User: How can a small helical binder cover exposed aromatic and methionine side chains while also satisfying the charges around them? That is the problem at this site on a histidine phosphatase family protein from Exiguobacterium.

Target: MTTIYFVRHAESPKTDLSERTRGLTDAGQMAAARVSRFLTTEKIDFFYSSPYQRSLLTIEGAARSLGQAIRIDENLRECVFSGQNQTMPQTDVYPLVRQMFADHTFSHDGSETFRSCQHRGIKILMAILQEHEGKRIVIGTHGMIMTAMLHHFDAMYDFYFLQQTTKPDIYKLQFKNTELVLISKHPLHLQN

Starting 64-residue minibinder: MSEAERLIRLAEDAADTLDGLREAFAEVIEYYNSEGITRSERRRLRAALNDVKRRLERVEEREQ

The two are predicted to dock like this:
Amino acid sequence: MTTIYFVRHAESPKTDLSERTRGLTDAGQMAAARVSRFLTTEKIDFFYSSPYQRSLLTIEGAARSLGQAIRIDENLRECVFSGQNQTMPQTDVYPLVRQMFADHTFSHDGSETFRSCQHRGIKILMAILQEHEGKRIVIGTHGMIMTAMLHHFDAMYDFYFLQQTTKPDIYKLQFKNTELVLISKHPLHLQN
Amino acid sequence: MSEAERLIRLAEDAADTLDGLREAFAEVIEYYNSEGITRSERRRLRAALNDVKRRLERVEEREQ
């Protein structure tokens, strides 16, 4: 059994910073501390993350506490919602994401498609499973790409599932080789 | 009554409003993601989740 912890990053400001460099809000930093308290008890062997600052900041406390480096992979970055990859208002993101789930080949204004985002996420996930069989791995990532990777295993993980996830959120996955055999959500909201 | 049966009824009884259907989806999907769920329970809850999604789509279209 190989164990994967998908970690959706904590709350990030929607201001004029670029997608790569946006940090966390004060509330996001407090929630990242709760993520660290949970993950430090889970005997994590390896940490992977999106290159985006908000993802790194969400898991770095746990990695530091366990004396581990974070392995960065571009394939774990958020779905690209525009060709310029700049922060978009939620009122523009919501209908775009809804359309991308409704039509996996849809692209607008240089966005990725759902299929492209899913493909690169699954590519890195399969590489991690093959390299680290029997290990426990944290993968810091984002809402859309996390959902796209889960969708590969069960189509119930779609647009409405994404709307129910929080920032941060943690899903524990257990694999037999590359077959997903168990998924559970860690209840961060019940954690002190 | 089983937790799966309770959640199926909760979804059936949910109000056809955005808030009512979103709350029902959230409760059902949480159990759907639990470690204790059986294959039979997952199958039944999938049908309930799909019904809630179809109702959400209709409510969202009506409000556009």
């Amino acid at each position: 059994m190989t164990t994967i912890y998908f970690v959706r990053h904590a709350e990030s400001p929607k201001t004029d910073l670029s997608e790569r460099t946006r940090g966390l809000t004060d509330a996001g930093q407090m929630a990242a501390a709760r993520v660290s308290r949970f993950l430090t008890t889970e005997k994590i062997d390896f940490f992977y993350s999106s290159p985006y600052q908000r993802s790194l900041l969400t898991i770095e406390g746990a990695a530091r506490s366990l004396g581990q480096a974070i392995r960065i992979d571009e394939n774990l970055r958020e779905c690209v919602f525009s060709g310029q990859n700049q922060t978009m208002p939620q009122t523009d993101v919501y209908p775009l994401v809804r359309q991308m789930f409704a039509d996996h080949t849809f692209s607008h204004d240089g966005s990725e498609t759902f299929r492209s985002c899913q493909h690169r996420g699954i590519k890195i996930l399969m590489a991690i499973l093959q390299e680290h069989e029997g290990k426990r791995i944290v993968i810091g990532t984002h809402g859309m790409i996390m959902t796209a990777m889960l969708h590969h295993f069960d189509a119930m993980y779609d647009f409405y599932f994404l709307q129910q996830t929080t920032k941060p959120d943690i899903y524990k996955l257990q694999f037999k080789n590359t077959e997903l055999v168990l998924i559970s959500k860690h209840p961060l909201h019940l954690q002190n | 009554m089983s937790e799966a049966e309770r959640l199926i009824r909760l979804a059936e009884d949910a109000a056809d409003t955005l808030d009512g259907l979103r709350e029902a989806f959230a409760e059902v999907i949480e159990y759907y993601n639990s470690e204790g769920i059986t294959r039979s329970e997952r199958r039944r809850l999938r049908a309930a989740l799909n019904d809630v999604k179809r109702r959400l789509e209709r409510v969202e279209e009506r409000e556009q």

Reply: The binder lays its second and third helices across target Met156, Tyr157, Tyr160 and Phe161, and offers opposite charges to target Asp154, Asp158 and Arg98. Every structure and outcome here is computed, and none is measured. Each mutant is compared with the reference, the best design so far.

User: True or false: Lys53→Trp + Leu56→Tyr + Glu57→Phe weakens the binder.

Reply: True, predicted binding is far weaker. All three original helix 3 residues lie against target Tyr160, and Lys53 forms a salt bridge with target Asp158. The mutant has no reliable placement, perhaps because the rings crowd the site while removing a charge pair.

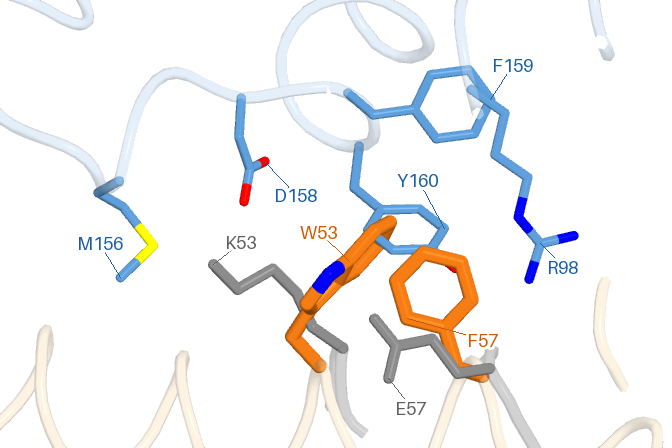
Lys53→Trp + Glu57→Phe overlaid on the reference pose near target Arg98, Asp158 and Tyr160, with old side chains gray, new ones orange and target residues blue. Here and below, any dashes link polar atoms that lie close in one sampled model; a bond that most other predictions lack is treated as absent in the text.

User: What is the expected effect of Gly20→Ala + Phe25→Tyr?

Reply: It is expected to enhance binding greatly, and this mutant becomes the reference. In helix 2, Tyr25 keeps the ring's packing against target Tyr160, Phe161 and Gln164 and adds a hydrogen bond to the Phe161 backbone. Ala20, like glycine, makes no lasting contact but may steady the helix, so either edit could contribute. Binder Tyr32 also gains target Tyr157, while binder Glu60 loses its bond to target Tyr94 and its packing against Tyr160.

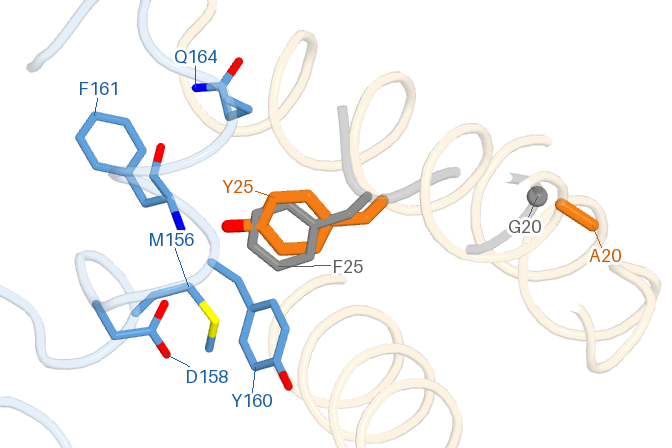
Gly20→Ala + Phe25→Tyr, with target Tyr160, Phe161 and Gln164.

User: Stronger or weaker with Asn33→Pro + Leu49→Glu?

Reply: Much weaker, the prediction says. Binder Asn33 hydrogen-bonds to target Tyr157 and, backbone to backbone, to target Lys185, while binder Leu49 covers target Met156. No dependable pose emerges. Proline may distort the end of helix 2, and glutamate probably suits methionine poorly.

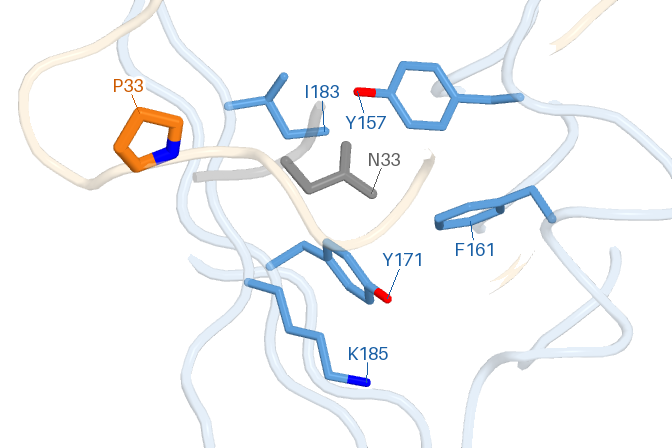
Asn33→Pro overlaid on the reference pose, with target Tyr157 and Lys185.

User: How does Asp13→Arg + Asn33→Ala affect recognition of the target?

Reply: Predicted recognition suffers badly. Asp13, in helix 1, has no steady contact to lose, whereas alanine at 33 cannot supply the side-chain hydrogen bond to target Tyr157. That makes the latter edit more suspect, though the mutant's placement is too uncertain to read.

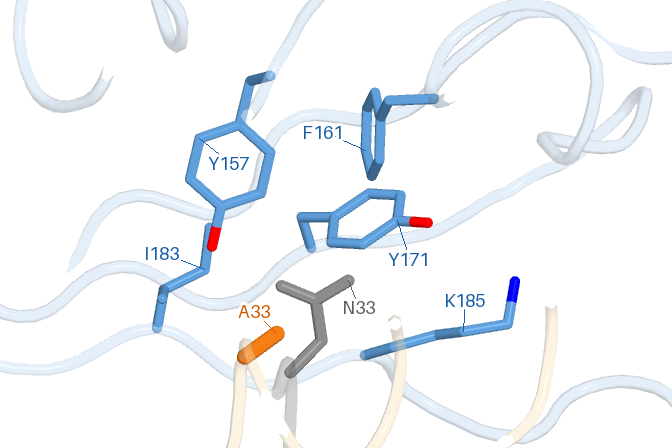
Asn33→Ala, with target Tyr157, Tyr171 and Lys185.

User: True or false: Arg42→Tyr + Leu56→Phe makes binding weaker.

Reply: True, and by a wide predicted margin. Binder Arg42 has a salt bridge with target Asp154 and a hydrogen bond to target Tyr157, but tyrosine only hydrogen-bonds to Asp154. Phe56 meets target Tyr160 as leucine does. The lost charge may matter, as may losses elsewhere, including binder Asn33's backbone bond to target Lys185.

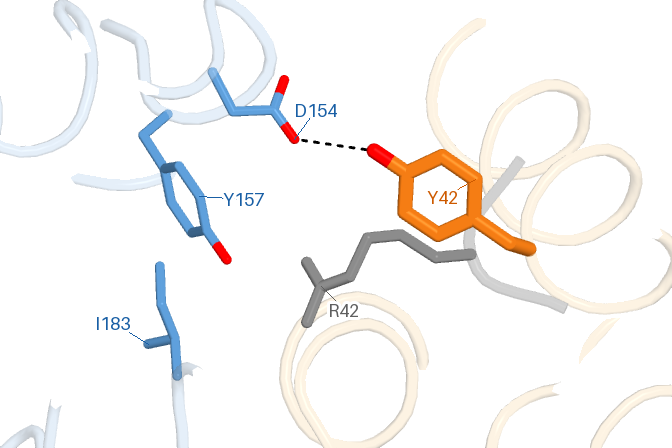
Arg42→Tyr, with target Asp154 and Tyr157.

User: In short, what should Arg46→Val + Lys53→Glu do?

Reply: It is expected to diminish binding sharply. These helix 3 residues normally pair with target Asp154 and Asp158, respectively. The mutant finds no convincing pose, plausibly because valine removes one attraction and glutamate turns the other into repulsion.

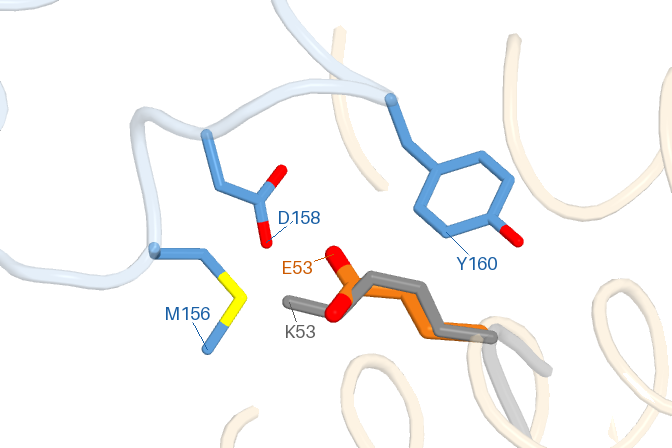
Lys53→Glu overlaid on the reference pose, with target Asp158 and Tyr160.

User: Pick the word for Ala26→Lys + Ile29→Met + Glu30→Asp: stronger or weaker?

Reply: Stronger, as modelled, making this the new reference. Ile29 touches target Gln164, whereas flexible Met29 reaches target Met156, Tyr157 and Phe161. Positions 26 and 30 previously lack steady contacts. Now Lys26 rests against target Gln164, and Asp30 grazes target Lys185. Better filling of the hydrophobic patch is plausible, but no edit is isolated.

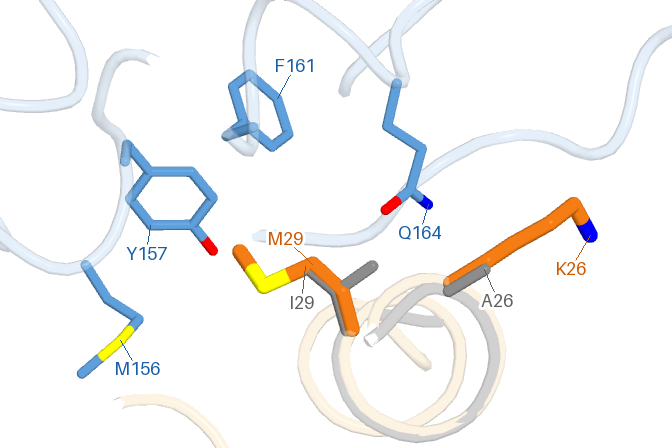
Ala26→Lys + Ile29→Met, with target Met156, Tyr157, Phe161 and Gln164.

User: What happens to recognition with Met29→Thr + Arg46→Glu?

Reply: It suffers greatly in the prediction. Short Thr29 leaves the hydrophobic patch for target Gln164, and Glu46 puts a negative charge beside target Asp154 in place of a salt bridge. Binder Tyr32 loses packing too. A new pairing of binder Asp30 with target Lys185 apparently cannot compensate.

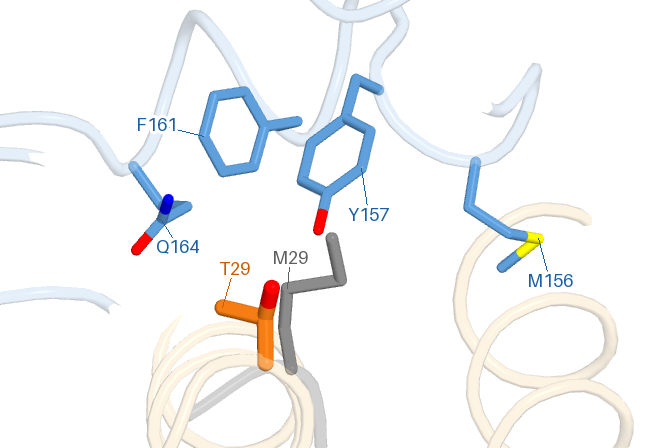
Met29→Thr, with target Met156, Tyr157, Phe161 and Gln164.

User: True or false: Tyr32→Trp + Leu49→Phe gives a weaker binder.

Reply: True, it is computed to be far weaker. Tyr32 hydrogen-bonds to target Asp154 and nestles against Asp154, Met156 and Tyr157. Tryptophan retains only the Met156 packing and bonds to Tyr157 instead. Phe49 still meets target Met156, but binder Met29 loses target Tyr157, suggesting that extra bulk disturbs the fit.

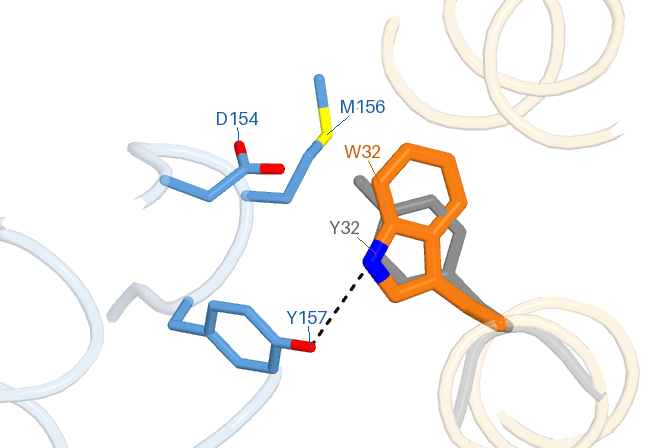
Tyr32→Trp, with target Asp154, Met156 and Tyr157.

User: What effect is expected from Arg22→Thr + Asn33→Ala?

Reply: Greatly diminished binding is expected. Position 22 makes no steady contact either way. Ala33 retains the packing against target Tyr157 and the backbone bond to target Lys185, but loses the hydrogen bond to Tyr157, a likely cause.

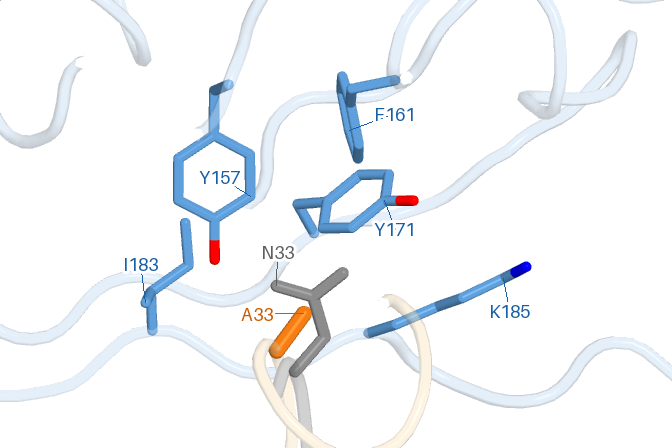
Asn33→Ala, with target Tyr157 and Lys185.

User: Is Asp19→Glu + Arg46→Lys stronger or weaker?

Reply: Neither, predicted binding is about equal, and the reference stays. Position 19 remains out of contact. Lys46 stays against target Met156 without arginine's salt bridge to target Asp154, and binder Asn33 loses packing against target Tyr157. Keeping a positive charge nearby may suffice.

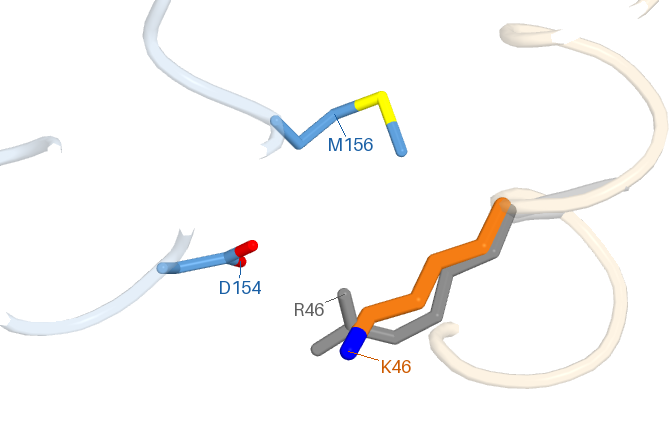
Arg46→Lys, with target Asp154 and Met156.

User: How does recognition respond to Asn33→Ala + Arg43→Lys + Glu57→Gly?

Reply: Modelled recognition suffers heavily. Ala33 again lacks the hydrogen bond to target Tyr157, and position 43 has no steady contact. Glu57 only brushes target Arg98 and Tyr160. The glycine backbone bonds to that tyrosine, while binder Glu60 stops doing so. Glycine may also loosen helix 3.

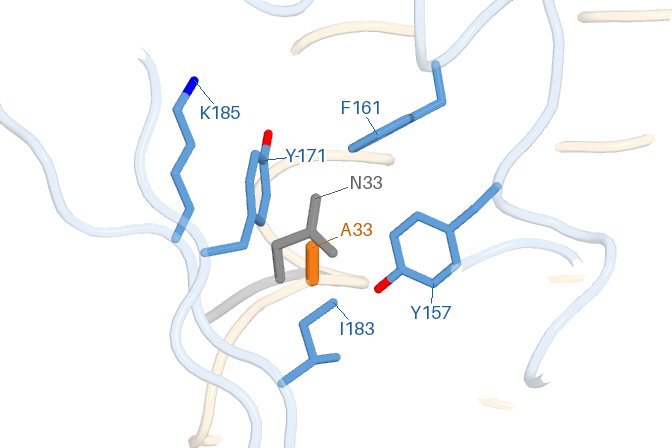
Asn33→Ala, with target Tyr157, Ile183 and Lys185.

User: True or false: Arg9→Gln + Arg22→Thr weakens binding.

Reply: False, predicted binding barely shifts, so the reference is unchanged. Neither position steadily engages the target before or after. This points to Asn33→Ala as the damaging edit in its earlier pairing with Arg22→Thr.

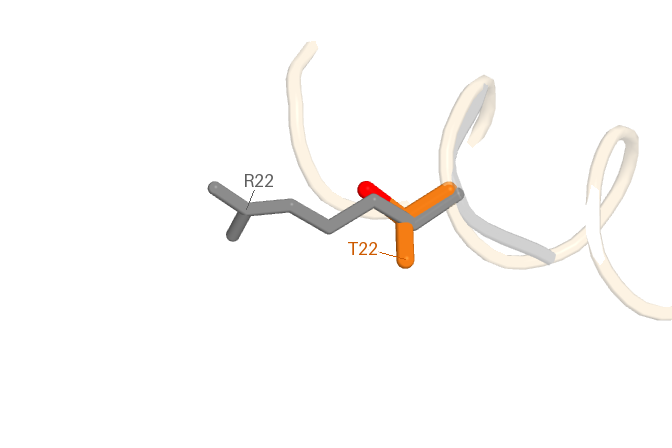
Arg22→Thr, with no target residue close enough to draw.

User: What should I expect from Val28→Met + Asn33→Ala?

Reply: Expect much diminished binding. Neither side chain at 28 holds a target contact, while Ala33 gives up the hydrogen bond to target Tyr157 and binder Lys26 leaves target Gln164. The recurring loss of that bond is the simplest explanation.

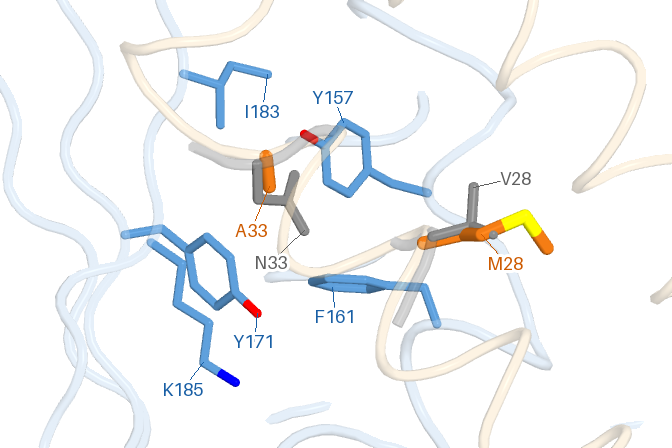
Val28→Met + Asn33→Ala, with target Tyr157, Phe161 and Lys185.

User: Which word fits Arg22→Thr + Asn33→Ala + Arg46→Lys, stronger or weaker?

Reply: Weaker, with a large predicted drop. No trustworthy pose shows what becomes of the contacts from position 33 to target Tyr157 or from 46 to target Asp154. Thr22 and Lys46 each appear in neutral mutants, so suspicion falls mainly on Ala33.

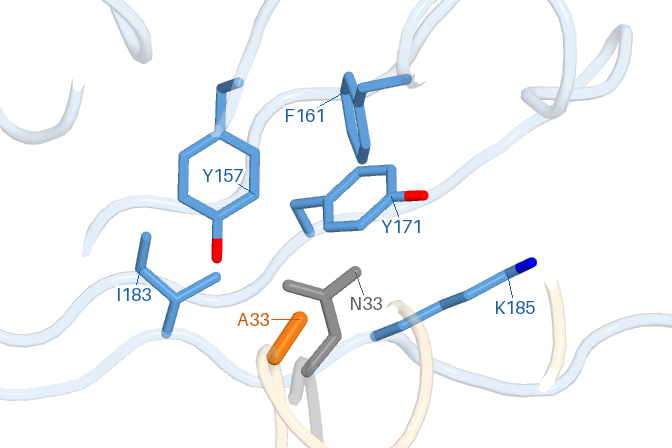
Asn33→Ala, with target Tyr157, Phe161 and Tyr171.

User: What does Lys53→Arg + Glu60→Arg do to recognition?

Reply: Recognition is predicted to suffer. Arg53 lies against target Asp158 and Tyr160 without lysine's salt bridge. Arg60 merely skims target Tyr160, losing glutamate's hydrogen bond there and its salt bridge with target Arg98. Binder Glu57 takes over both interactions, apparently without making up the difference.

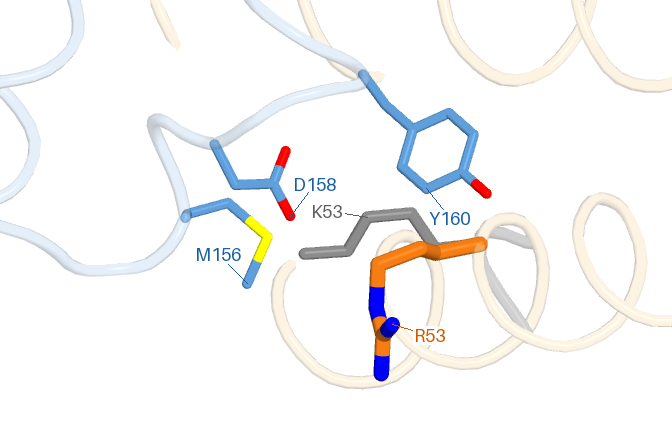
Lys53→Arg, with target Asp158 and Tyr160.

User: True or false: binding is weaker with Tyr32→Arg + Glu57→Ala.

Reply: True, computed binding weakens. Arg32 forms a salt bridge with target Asp154 and still touches Met156, but lacks the ring's packing against target Asp154 and Tyr157. Position 57 remains marginal. The new charge pair may be a poor trade for tyrosine's broad fit.

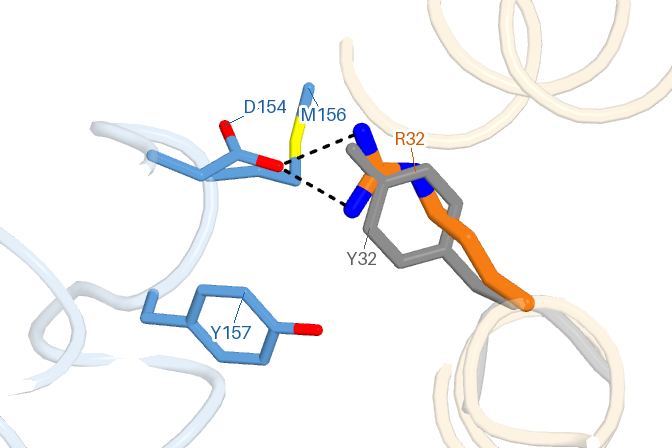
Tyr32→Arg, with target Asp154, Met156 and Tyr157.

User: What is the expected effect of Ser34→Asn + Arg46→Lys + Ala48→Ser?

Reply: It is expected to diminish binding. Loop position 34 still grazes target Ile183 and Ser184, Lys46 here preserves the salt bridge with target Asp154, and position 48 stays out of contact. Binder Lys26 loses target Gln164, but other contacts appear, so the interface offers no clear explanation.

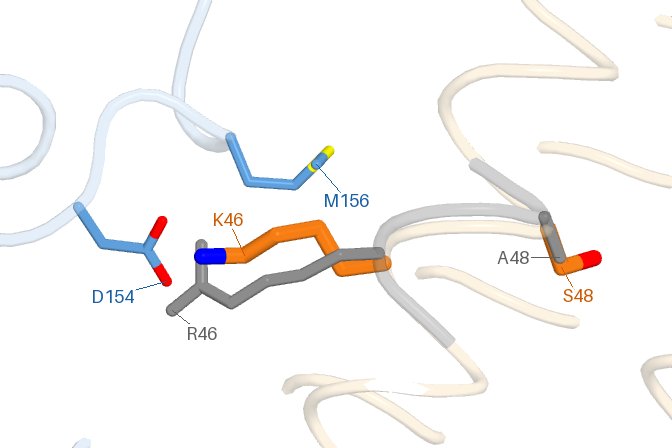
Arg46→Lys + Ala48→Ser, with target Asp154 and Met156.

User: Which design is best overall, and what does this target want?

Reply: The best carries Gly20→Ala + Phe25→Tyr + Ala26→Lys + Ile29→Met + Glu30→Asp. It is predicted to bind far better than the start, with a confidently modelled interface.

Its sequence: MSEAERLIRLAEDAADTLDALREAYKEVMDYYNSEGITRSERRRLRAALNDVKRRLERVEEREQ

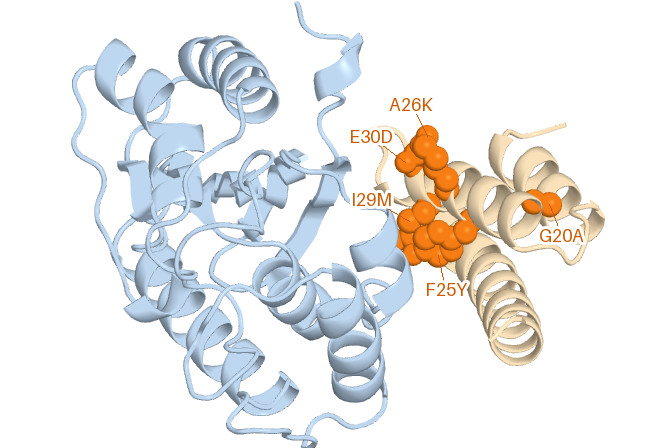
The final complex, with the target pale blue, the binder pale orange and side chains that differ from the start as orange spheres.

On binder helix 2, the predictions favor packing combined with hydrogen bonds: Tyr25 reaching the backbone of target Phe161, flexible Met29 in the hydrophobic patch, Tyr32 bonding to target Asp154, and especially Asn33 bonding to target Tyr157.

On helix 3, they favor positive side chains at 42 and 46 beside target Asp154, lysine at 53 for target Asp158, glutamate at 60 for target Arg98, and leucines at 49 and 56 against target Met156 and Tyr160.

Because the edits come in groups, these individual preferences are inferences. Together, the predictions argue against replacing binder Asn33 with alanine or proline, removing or reversing those paired charges, and putting bulkier aromatics where leucine or tyrosine already fits.